Q: What is the starting design, and how does it sit on its target?

A: It is a helical minibinder of 94 residues, set against an HPF/RaiA family ribosome-associated protein from Bacteroidota. All the structures and binding outcomes here come from computation, and none from measurement.

Target sequence: MKYTENYEGIKLDVQAVDINVDAAVQERIRKLLSRLGRYYRGITHADVYLEDKDTKSTKQKQVSIRLGVAGQDPFAAEYGDEFMALLAAVEEKLRRQLEKR

Starting binder sequence: SRRERRLARLLIRVARDKDDPAKQRRTIRRAVREAERIGAPVAAEVRRLLRLEREGRSAEEIAFEARRLIVRLAERHGISIKEIREEEERRRRQ

Backbone model:
């Protein structure tokens, strides 16, 4: 699954290889962008990668996000069991990086 | 094509090697050499991985960029990401 949209002036590019991303996760990504965008006005795009690795030996979800800003782009990645929790953790890491600017 | 498939396998390895930055660096250099044989725009896209490494960006971010590039290559050249990942996993275990 792959999609792009312009959300509140931010170009959102989501890549979710070999999985269906349900509406709740998609809305949580938008909420993440809305909150960070109100916190920091210079975000122009967001590149999101989602993976749900489910093999015989490995069961693990991944969320990675890079934000496009002037200067060095904030980036965070988290691995774990649930996309909603991973998105919250990634959001906090990104917020801390934006805070240092 | 065969060159693009080979490049896709190398990029999968770049993403896999995030826990071994020295190995990841070596795999990036191999990917750049292969991409240069293919030419623009692929060569420029893959050289971005090397630039991120030289700028001190984390191995995790480099892996992320490699994953994004794999998706782009697969779309451009009609490559199955699933098949290439399975092929690379088989080669790894041998």
């Amino acid at each position: 699954m792959k999609y792009t949209e312009n959300y509140e002036g931010i170009k959102l590019d989501v890549q979710a290889v070999d999985i269906n991303v349900d509406a709740a996760v998609q809305e949580r990504i938008r909420k993440l962008l809305s909150r960070l965008g109100r916190y920091y006005r210079g975000i122009t795009h967001a590149d999101v990668y989602l993976e749900d690795k489910d093999t015989k030996s490995t069961k693990q979800k991944q969320v990675s996000i890079r934000l496009g800003v002037a200067g060095q782009d904030p980036f965070a990645a988290e691995y774990g069991d649930e996309f909603m929790a991973l998105l919250a953790a990634v959001e906090e890491k990104l917020r801390r990086q934006l805070e240092k600017r | 094509s065969r060159r693009e498939r080979r490049l896709a396998r190398l990029l999968i390895r770049v993403a896999r090697d995030k826990d071994d930055p020295a190995k990841q660096r070596r795999t990036i250099r191999r990917a750049v050499r292969e991409a240069e044989r293919i030419g623009a725009p692929v060569a420029a896209e893959v050289r971005r991985l090397l630039r991120l490494e030289r700028e001190g960006r984390s191995a995790e971010e480099i892996a992320f960029e490699a994953r994004r590039l794999i998706v782009r290559l697969a779309e451009r050249h009609g490559i199955s990401i699933k098949e290439i990942r399975e092929e690379e996993e088989r080669r790894r275990r041998q």

The binder's fourth helix lies across the target's strands. Along it, Glu60 meets target Phe75, Ala77 and Tyr79, and Phe64 rests on target Asp47, Tyr49, Ser64, Arg66 and Phe75. Binder Glu61 and Glu65 form salt bridges with target Arg66, binder Arg67 leans on target Tyr49, and binder Arg68 pairs with target Asp47. From the fifth helix, Arg85 reaches target Tyr49 and Glu51.

Q: What happens when the binder takes F64M/E65A?

A: Predicted affinity decreases sharply, and the mutant has no reliable placement on the target. Methionine replaces a flat, rigid ring with a flexible chain, while alanine cannot pair with target Arg66. Either loss could be responsible.

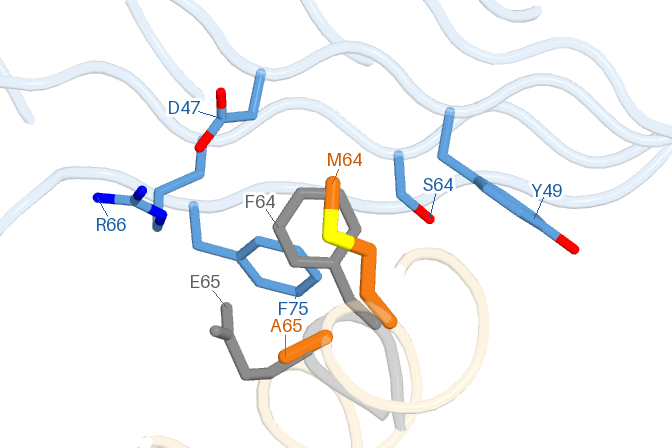
F64M/E65A beside target Asp47, Tyr49, Ser64, Arg66 and Phe75, with old side chains gray, new ones orange and target residues blue. Throughout, dashed lines are the polar contacts of just the one model drawn; the discussion ignores those that don't recur across predictions.

Q: And R57L/E75H?

A: Computed binding is essentially unchanged, so the starting design remains the baseline. The binder's loop loses its contacts with target Gln72 and the Asp73 backbone. Its salt bridges from Glu75 to target Lys2 and from Glu61 to target Arg66 also disappear, while binder Arg85 gains a contact with target Val17. The lost links appear dispensable here.

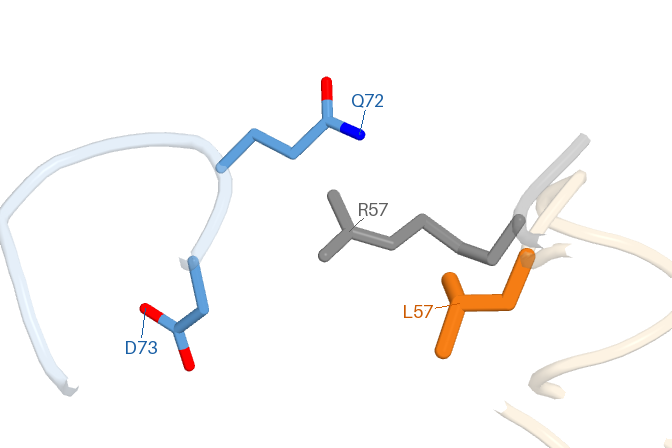
R57L with target Gln72 and Asp73.

Q: How does F64Y/E65R fare?

A: It comes out far behind in the prediction, with no trustworthy binding mode. Tyrosine keeps the ring but adds a hydroxyl that needs room and a partner. Arginine puts a positive charge where glutamate had paired with target Arg66, so repulsion is also plausible.

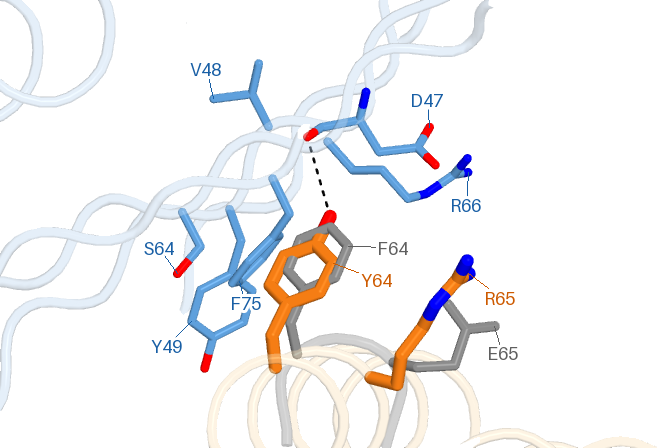
F64Y/E65R among target Asp47, Val48, Tyr49, Ser64, Arg66 and Phe75.

Q: What about R57Q/R68I?

A: Predicted affinity decreases. Binder Arg68 lay against target Gln15 and formed a salt bridge with target Asp47, whereas the shorter, uncharged isoleucine only grazes Gln15. The loop contacts and binder Glu61's salt bridge vanish too, but R57L/E75H tolerated those losses, making position 68 the likelier cause.

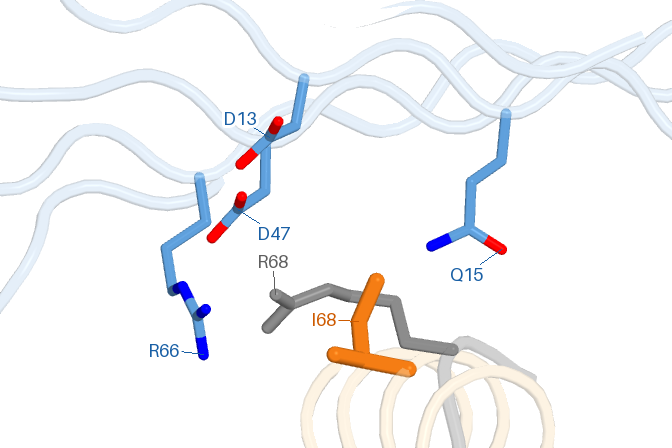
R68I near target Asp13, Gln15, Asp47 and Arg66.

Q: What does F64A/R67I/E75Y do?

A: Computed binding goes down steeply, and the placement becomes uncertain. Alanine removes the ring that spanned the middle of the site, and the other mutations replace the side chains that met target Tyr49 and Lys2. The missing ring is a natural suspect, though it is not tested alone.

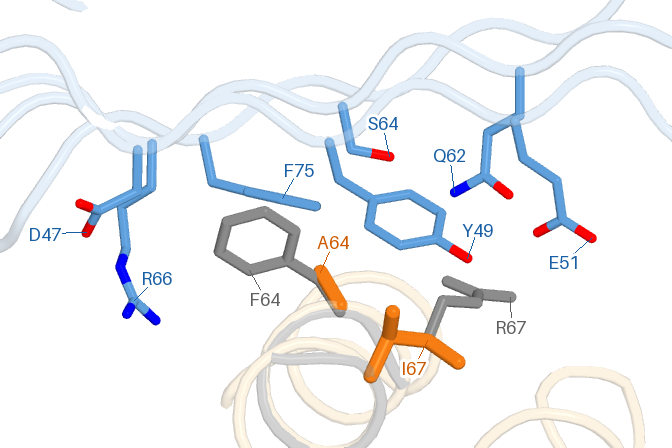
F64A/R67I laid onto the earlier design's pose, with target Asp47, Tyr49, Glu51, Gln62, Ser64, Arg66 and Phe75.

Q: And E65A/R67E?

A: This mutant comes out behind in the prediction. Ala65 gives up the salt bridge to target Arg66. Glu67 still touches target Tyr49 and adds a hydrogen bond to target Gln62, but brings negative charge near target Glu51. The binder shifts, gaining contacts at target Asp54 and Thr55 while its Glu60 leaves target Tyr79. Since E65A can coexist with a defined pose, the earlier F64M looks more suspect.

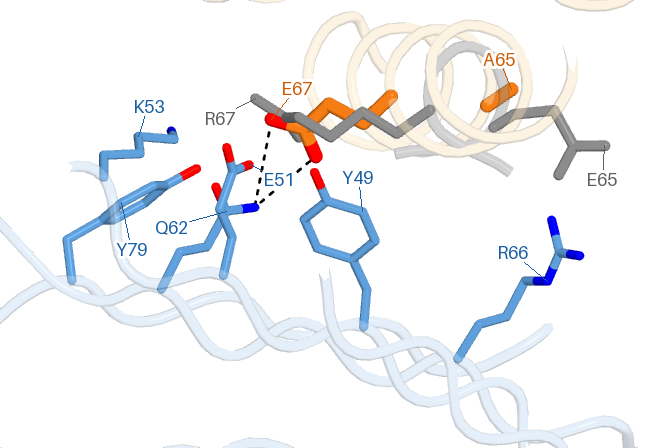
E65A/R67E with target Tyr49, Glu51, Lys53, Gln62, Arg66 and Tyr79.

Q: Where does F64T/R67K land?

A: Far behind the baseline in the prediction, without a dependable pose. Lysine preserves the charge that rested beside target Tyr49, but small, polar threonine cannot cover the surface phenylalanine did, which probably matters more.

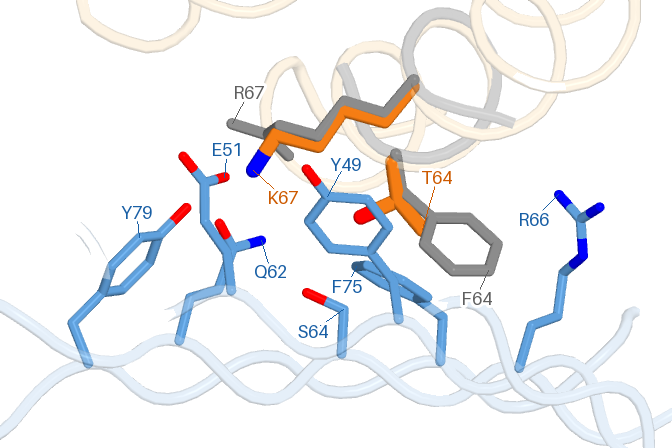
F64T/R67K laid onto the earlier design's pose, with target Tyr49, Glu51, Gln62, Ser64, Arg66, Phe75 and Tyr79.

Q: What comes of E61K/R67K?

A: Computed binding goes down. Binder Lys67 keeps the contact with target Tyr49 and adds a salt bridge to target Glu51 and a hydrogen bond to target Gln62. Binder Lys61 still touches target Phe75 but cannot pair with target Arg66. Reversing the charge near that arginine may outweigh the gains.

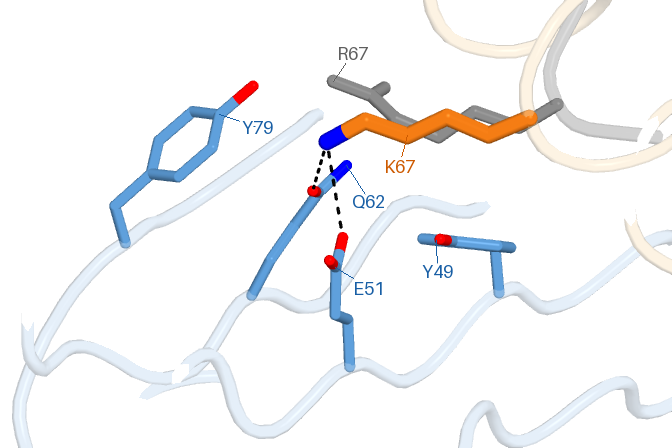
R67K with target Tyr49, Glu51, Gln62 and Tyr79.

Q: How about F64Y/R68K?

A: There is a large decrease in predicted affinity, and no clear pose emerges. Lysine keeps the positive charge that faced target Asp47, though with less reach. Both mutants carrying Tyr64 lose their placement, suggesting that even an added hydroxyl fits poorly there.

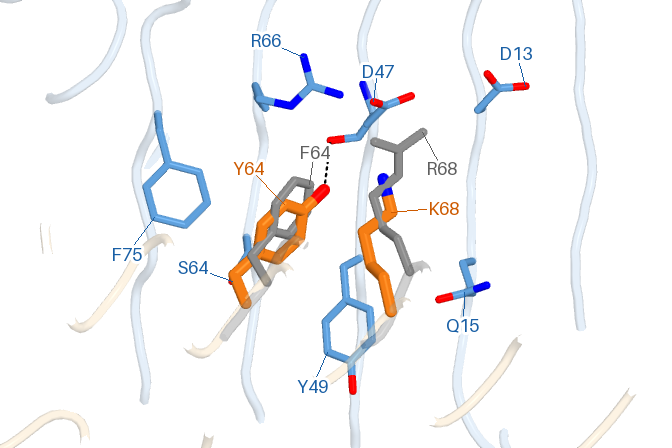
F64Y/R68K among target Asp13, Gln15, Asp47, Tyr49, Ser64, Arg66 and Phe75.

Q: What is the effect of E60G/I81L?

A: Computed binding goes down a long way, leaving the pose unresolved. Glycine removes the side chain that lay on target Phe75, Ala77 and Tyr79, and it tends to loosen helices. Binder Ile81 only brushed target Val17, so glycine seems the likelier cause.

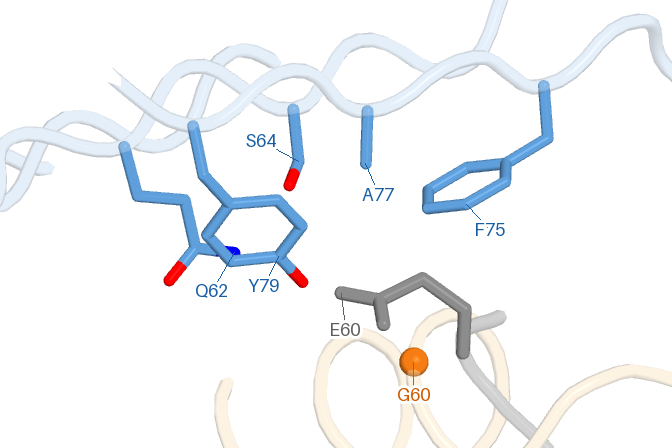
E60G with target Gln62, Ser64, Phe75, Ala77 and Tyr79.

Q: And E75K/R85W?

A: The pair comes out well behind in the prediction, with no convincing arrangement on the target. Lysine reverses the charge facing target Lys2. Bulky tryptophan replaces an arginine that bonded to target Tyr49 and Glu51, and may not fit that polar spot.

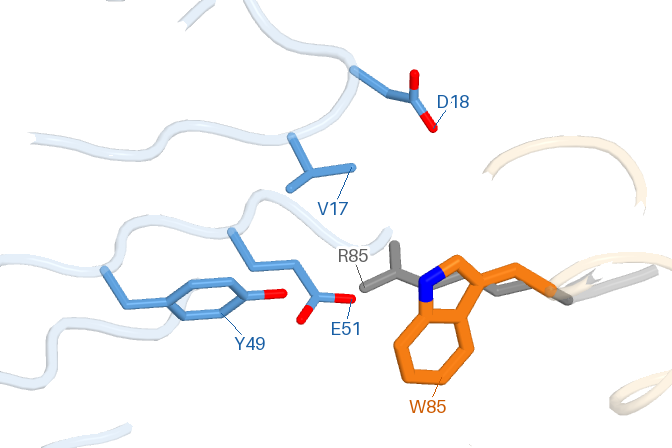
R85W laid onto the earlier design's pose, with target Val17, Asp18, Tyr49 and Glu51.

Q: What does R67S/K82A give?

A: A decrease in predicted affinity. Binder Ser67 still touches target Tyr49, and Ala82 loses only a glancing contact with target Asp18. Serine presumably covers less of the tyrosine ring than arginine did, but the contacts give no clear explanation.

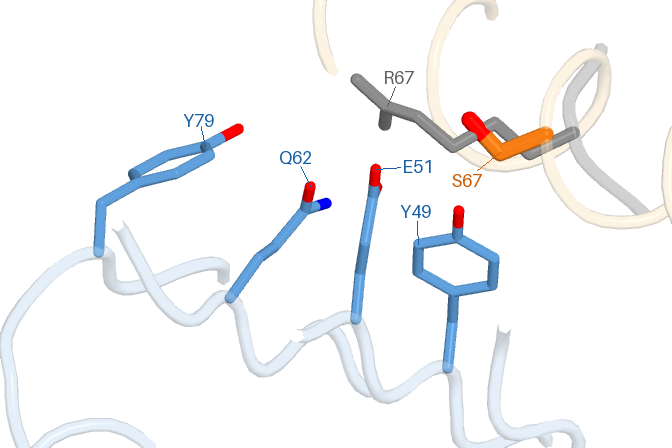
R67S with target Tyr49, Glu51, Gln62 and Tyr79.

Q: How does E61Y/R67Q compare?

A: Predicted affinity increases, and this mutant becomes the baseline. Binder Tyr61 trades the salt bridge to target Arg66 for a hydrogen bond and packs against both that arginine and target Phe75. Binder Gln67 stays on target Tyr49 and hydrogen-bonds to target Glu51 and Gln62, which suits an amide able to donate and accept. Binder Glu89 also reaches target Ser57, while binder Glu60 loosens from target Tyr79. Both mutations plausibly help, but their shares are unknown.

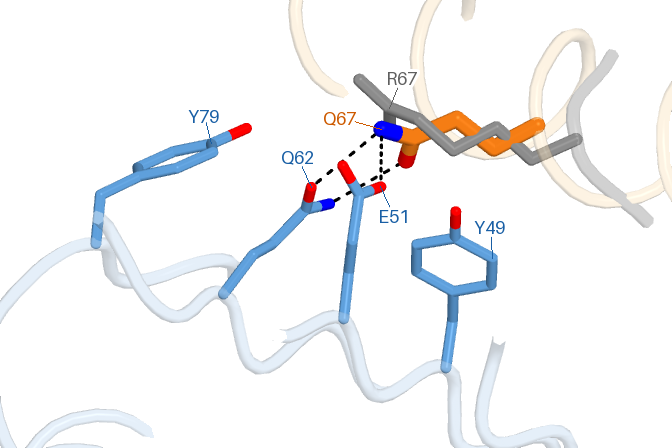
R67Q with target Tyr49, Glu51, Gln62 and Tyr79.

Q: What does E65D/R85E do to that baseline?

A: Computed binding goes down. Binder Asp65 keeps the salt bridge to target Arg66. In the baseline, binder Arg85 pairs with target Asp18 and Glu51 and bonds to target Tyr49. Glutamate loses those links and sets its negative charge beside Glu51, a repulsion that probably outweighs the few contacts gained elsewhere.

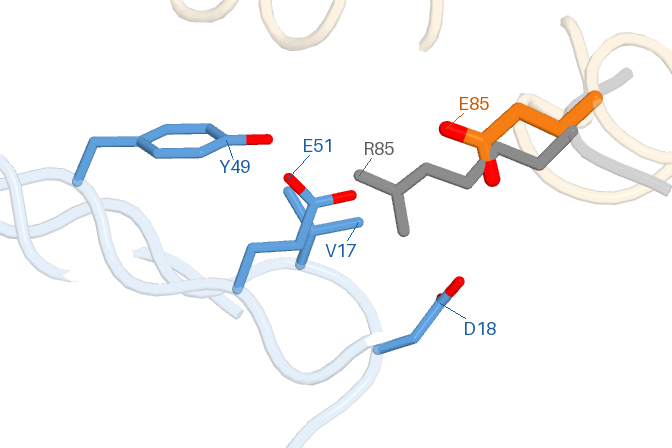
R85E with target Val17, Asp18, Tyr49 and Glu51.

Q: And E60W/F64V?

A: Predicted affinity decreases greatly, and the binder has no well-defined position. Its Glu60 now only skims target Phe75, Ala77 and Tyr79, and tryptophan may crowd that space. Valine is hydrophobic but lacks phenylalanine's breadth and prefers strands to helices.

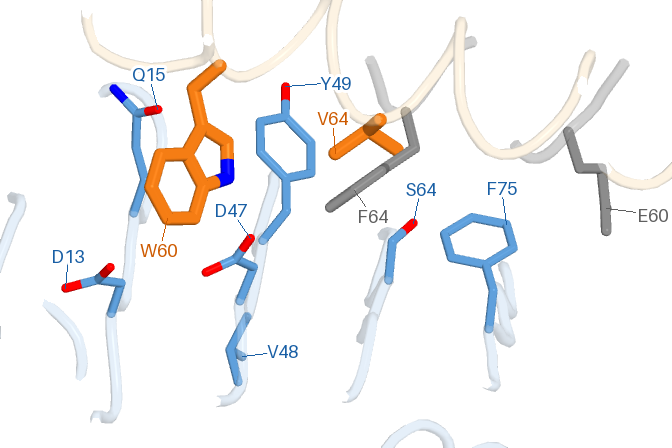
E60W/F64V with target Asp13, Gln15, Asp47, Val48, Tyr49, Ser64 and Phe75.

Q: What happens with R76E/R85Q?

A: It comes out ahead in the prediction, and both mutations carry into the new baseline. Binder Gln85 gives up arginine's salt bridges but hydrogen-bonds to target Glu51 and rests against target Lys53. Binder Glu86 and Glu89 gain contacts at target Thr55 and Ser57, although binder Arg68 loses its salt bridge to target Asp47. A neutral amide may let the fifth helix settle beside these mixed charges. Position 76 has no lasting target contact either way, but could act indirectly.

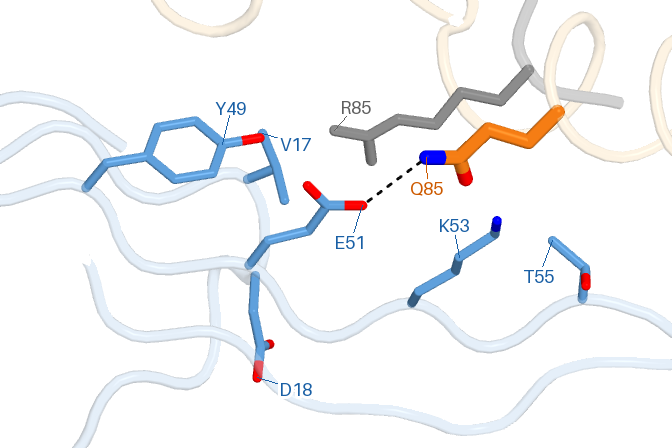
R85Q with target Val17, Asp18, Tyr49, Glu51, Lys53 and Thr55.

Q: What about R57L/Q85Y/E86Q?

A: Computed binding goes down. Binder Tyr85 keeps a hydrogen bond to target Glu51 but lies on target Val17 instead of Lys53. Binder Gln86 leaves target Thr55, and binder Glu89 loses its hydrogen bonds to target Thr55, Ser57 and Thr58. Leu57 again drops the loop contacts, which was tolerated earlier, so the loosened fifth helix is the likelier cause. Binder Arg68 regains its salt bridge to target Asp47, but that does not compensate.

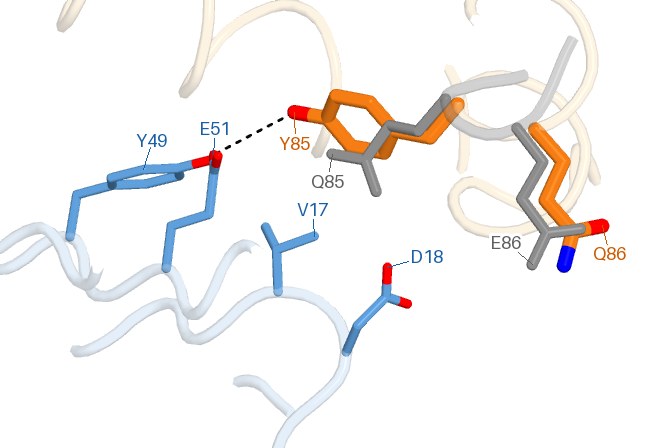
Q85Y/E86Q with target Val17, Asp18, Tyr49 and Glu51, the old binder laid onto the new pose.

Q: And V42A/E75R/I84A?

A: Predicted affinity increases, making this the baseline. Binder positions 42 and 84 have no steady contact with the target before or after. Neither does Glu75 at this stage, and its replacement, arginine, sits near the like charge of target Lys2. The contacts do not account for the gain.

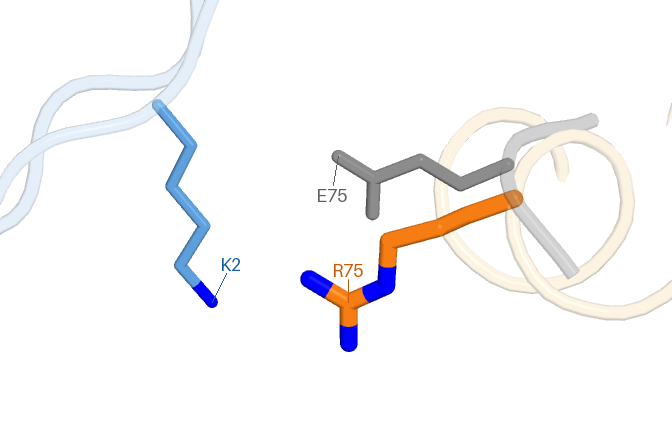
E75R with target Lys2.

Q: Which design is best overall?

A: The one carrying V42A/E61Y/R67Q/E75R/R76E/I84A/R85Q. It comes out far ahead of the start in the prediction, and its interface is modelled with confidence.

Final binder sequence: SRRERRLARLLIRVARDKDDPAKQRRTIRRAVREAERIGAPAAAEVRRLLRLEREGRSAEYIAFEAQRLIVRLAREHGISIKEAQEEEERRRRQ

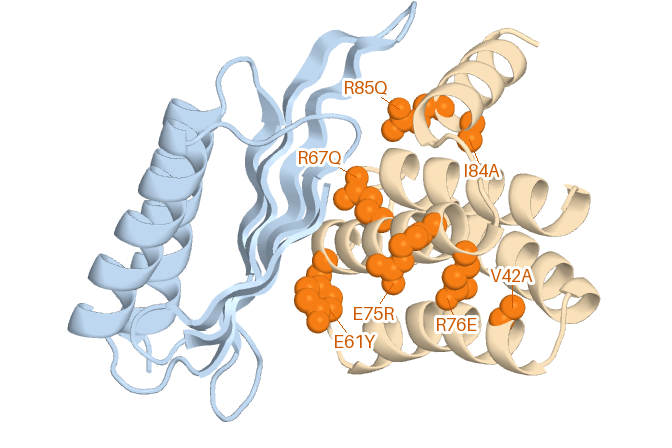
The whole final complex, with the target pale blue, the binder pale orange and the side chains that differ from the start as orange spheres.

Q: What does this target want from a binder?

A: The predictions favor phenylalanine at binder position 64, lying on target Tyr49, Ser64, Arg66 and Phe75. Every mutant that replaces it loses a reliable pose, though each carries other mutations too. Beside it, they favor tyrosine at 61 and an acidic side chain at 65 to engage target Arg66, with glutamate kept at 60. Glutamine at 67 serves target Tyr49, Glu51 and Gln62, and arginine at 68 reaches target Asp13 and Asp47.

On the fifth helix, they favor glutamine at 85 beside target Glu51 and Lys53, with glutamates at 86 and 89 meeting the stretch from target Thr55 to Thr58. Binder positions 57 and 75 seem less demanding. The choices to avoid, all judged from combined mutations, are positive charge at 61 or 65, glycine or tryptophan at 60, isoleucine at 68, and acidic or bulky aromatic side chains at 85.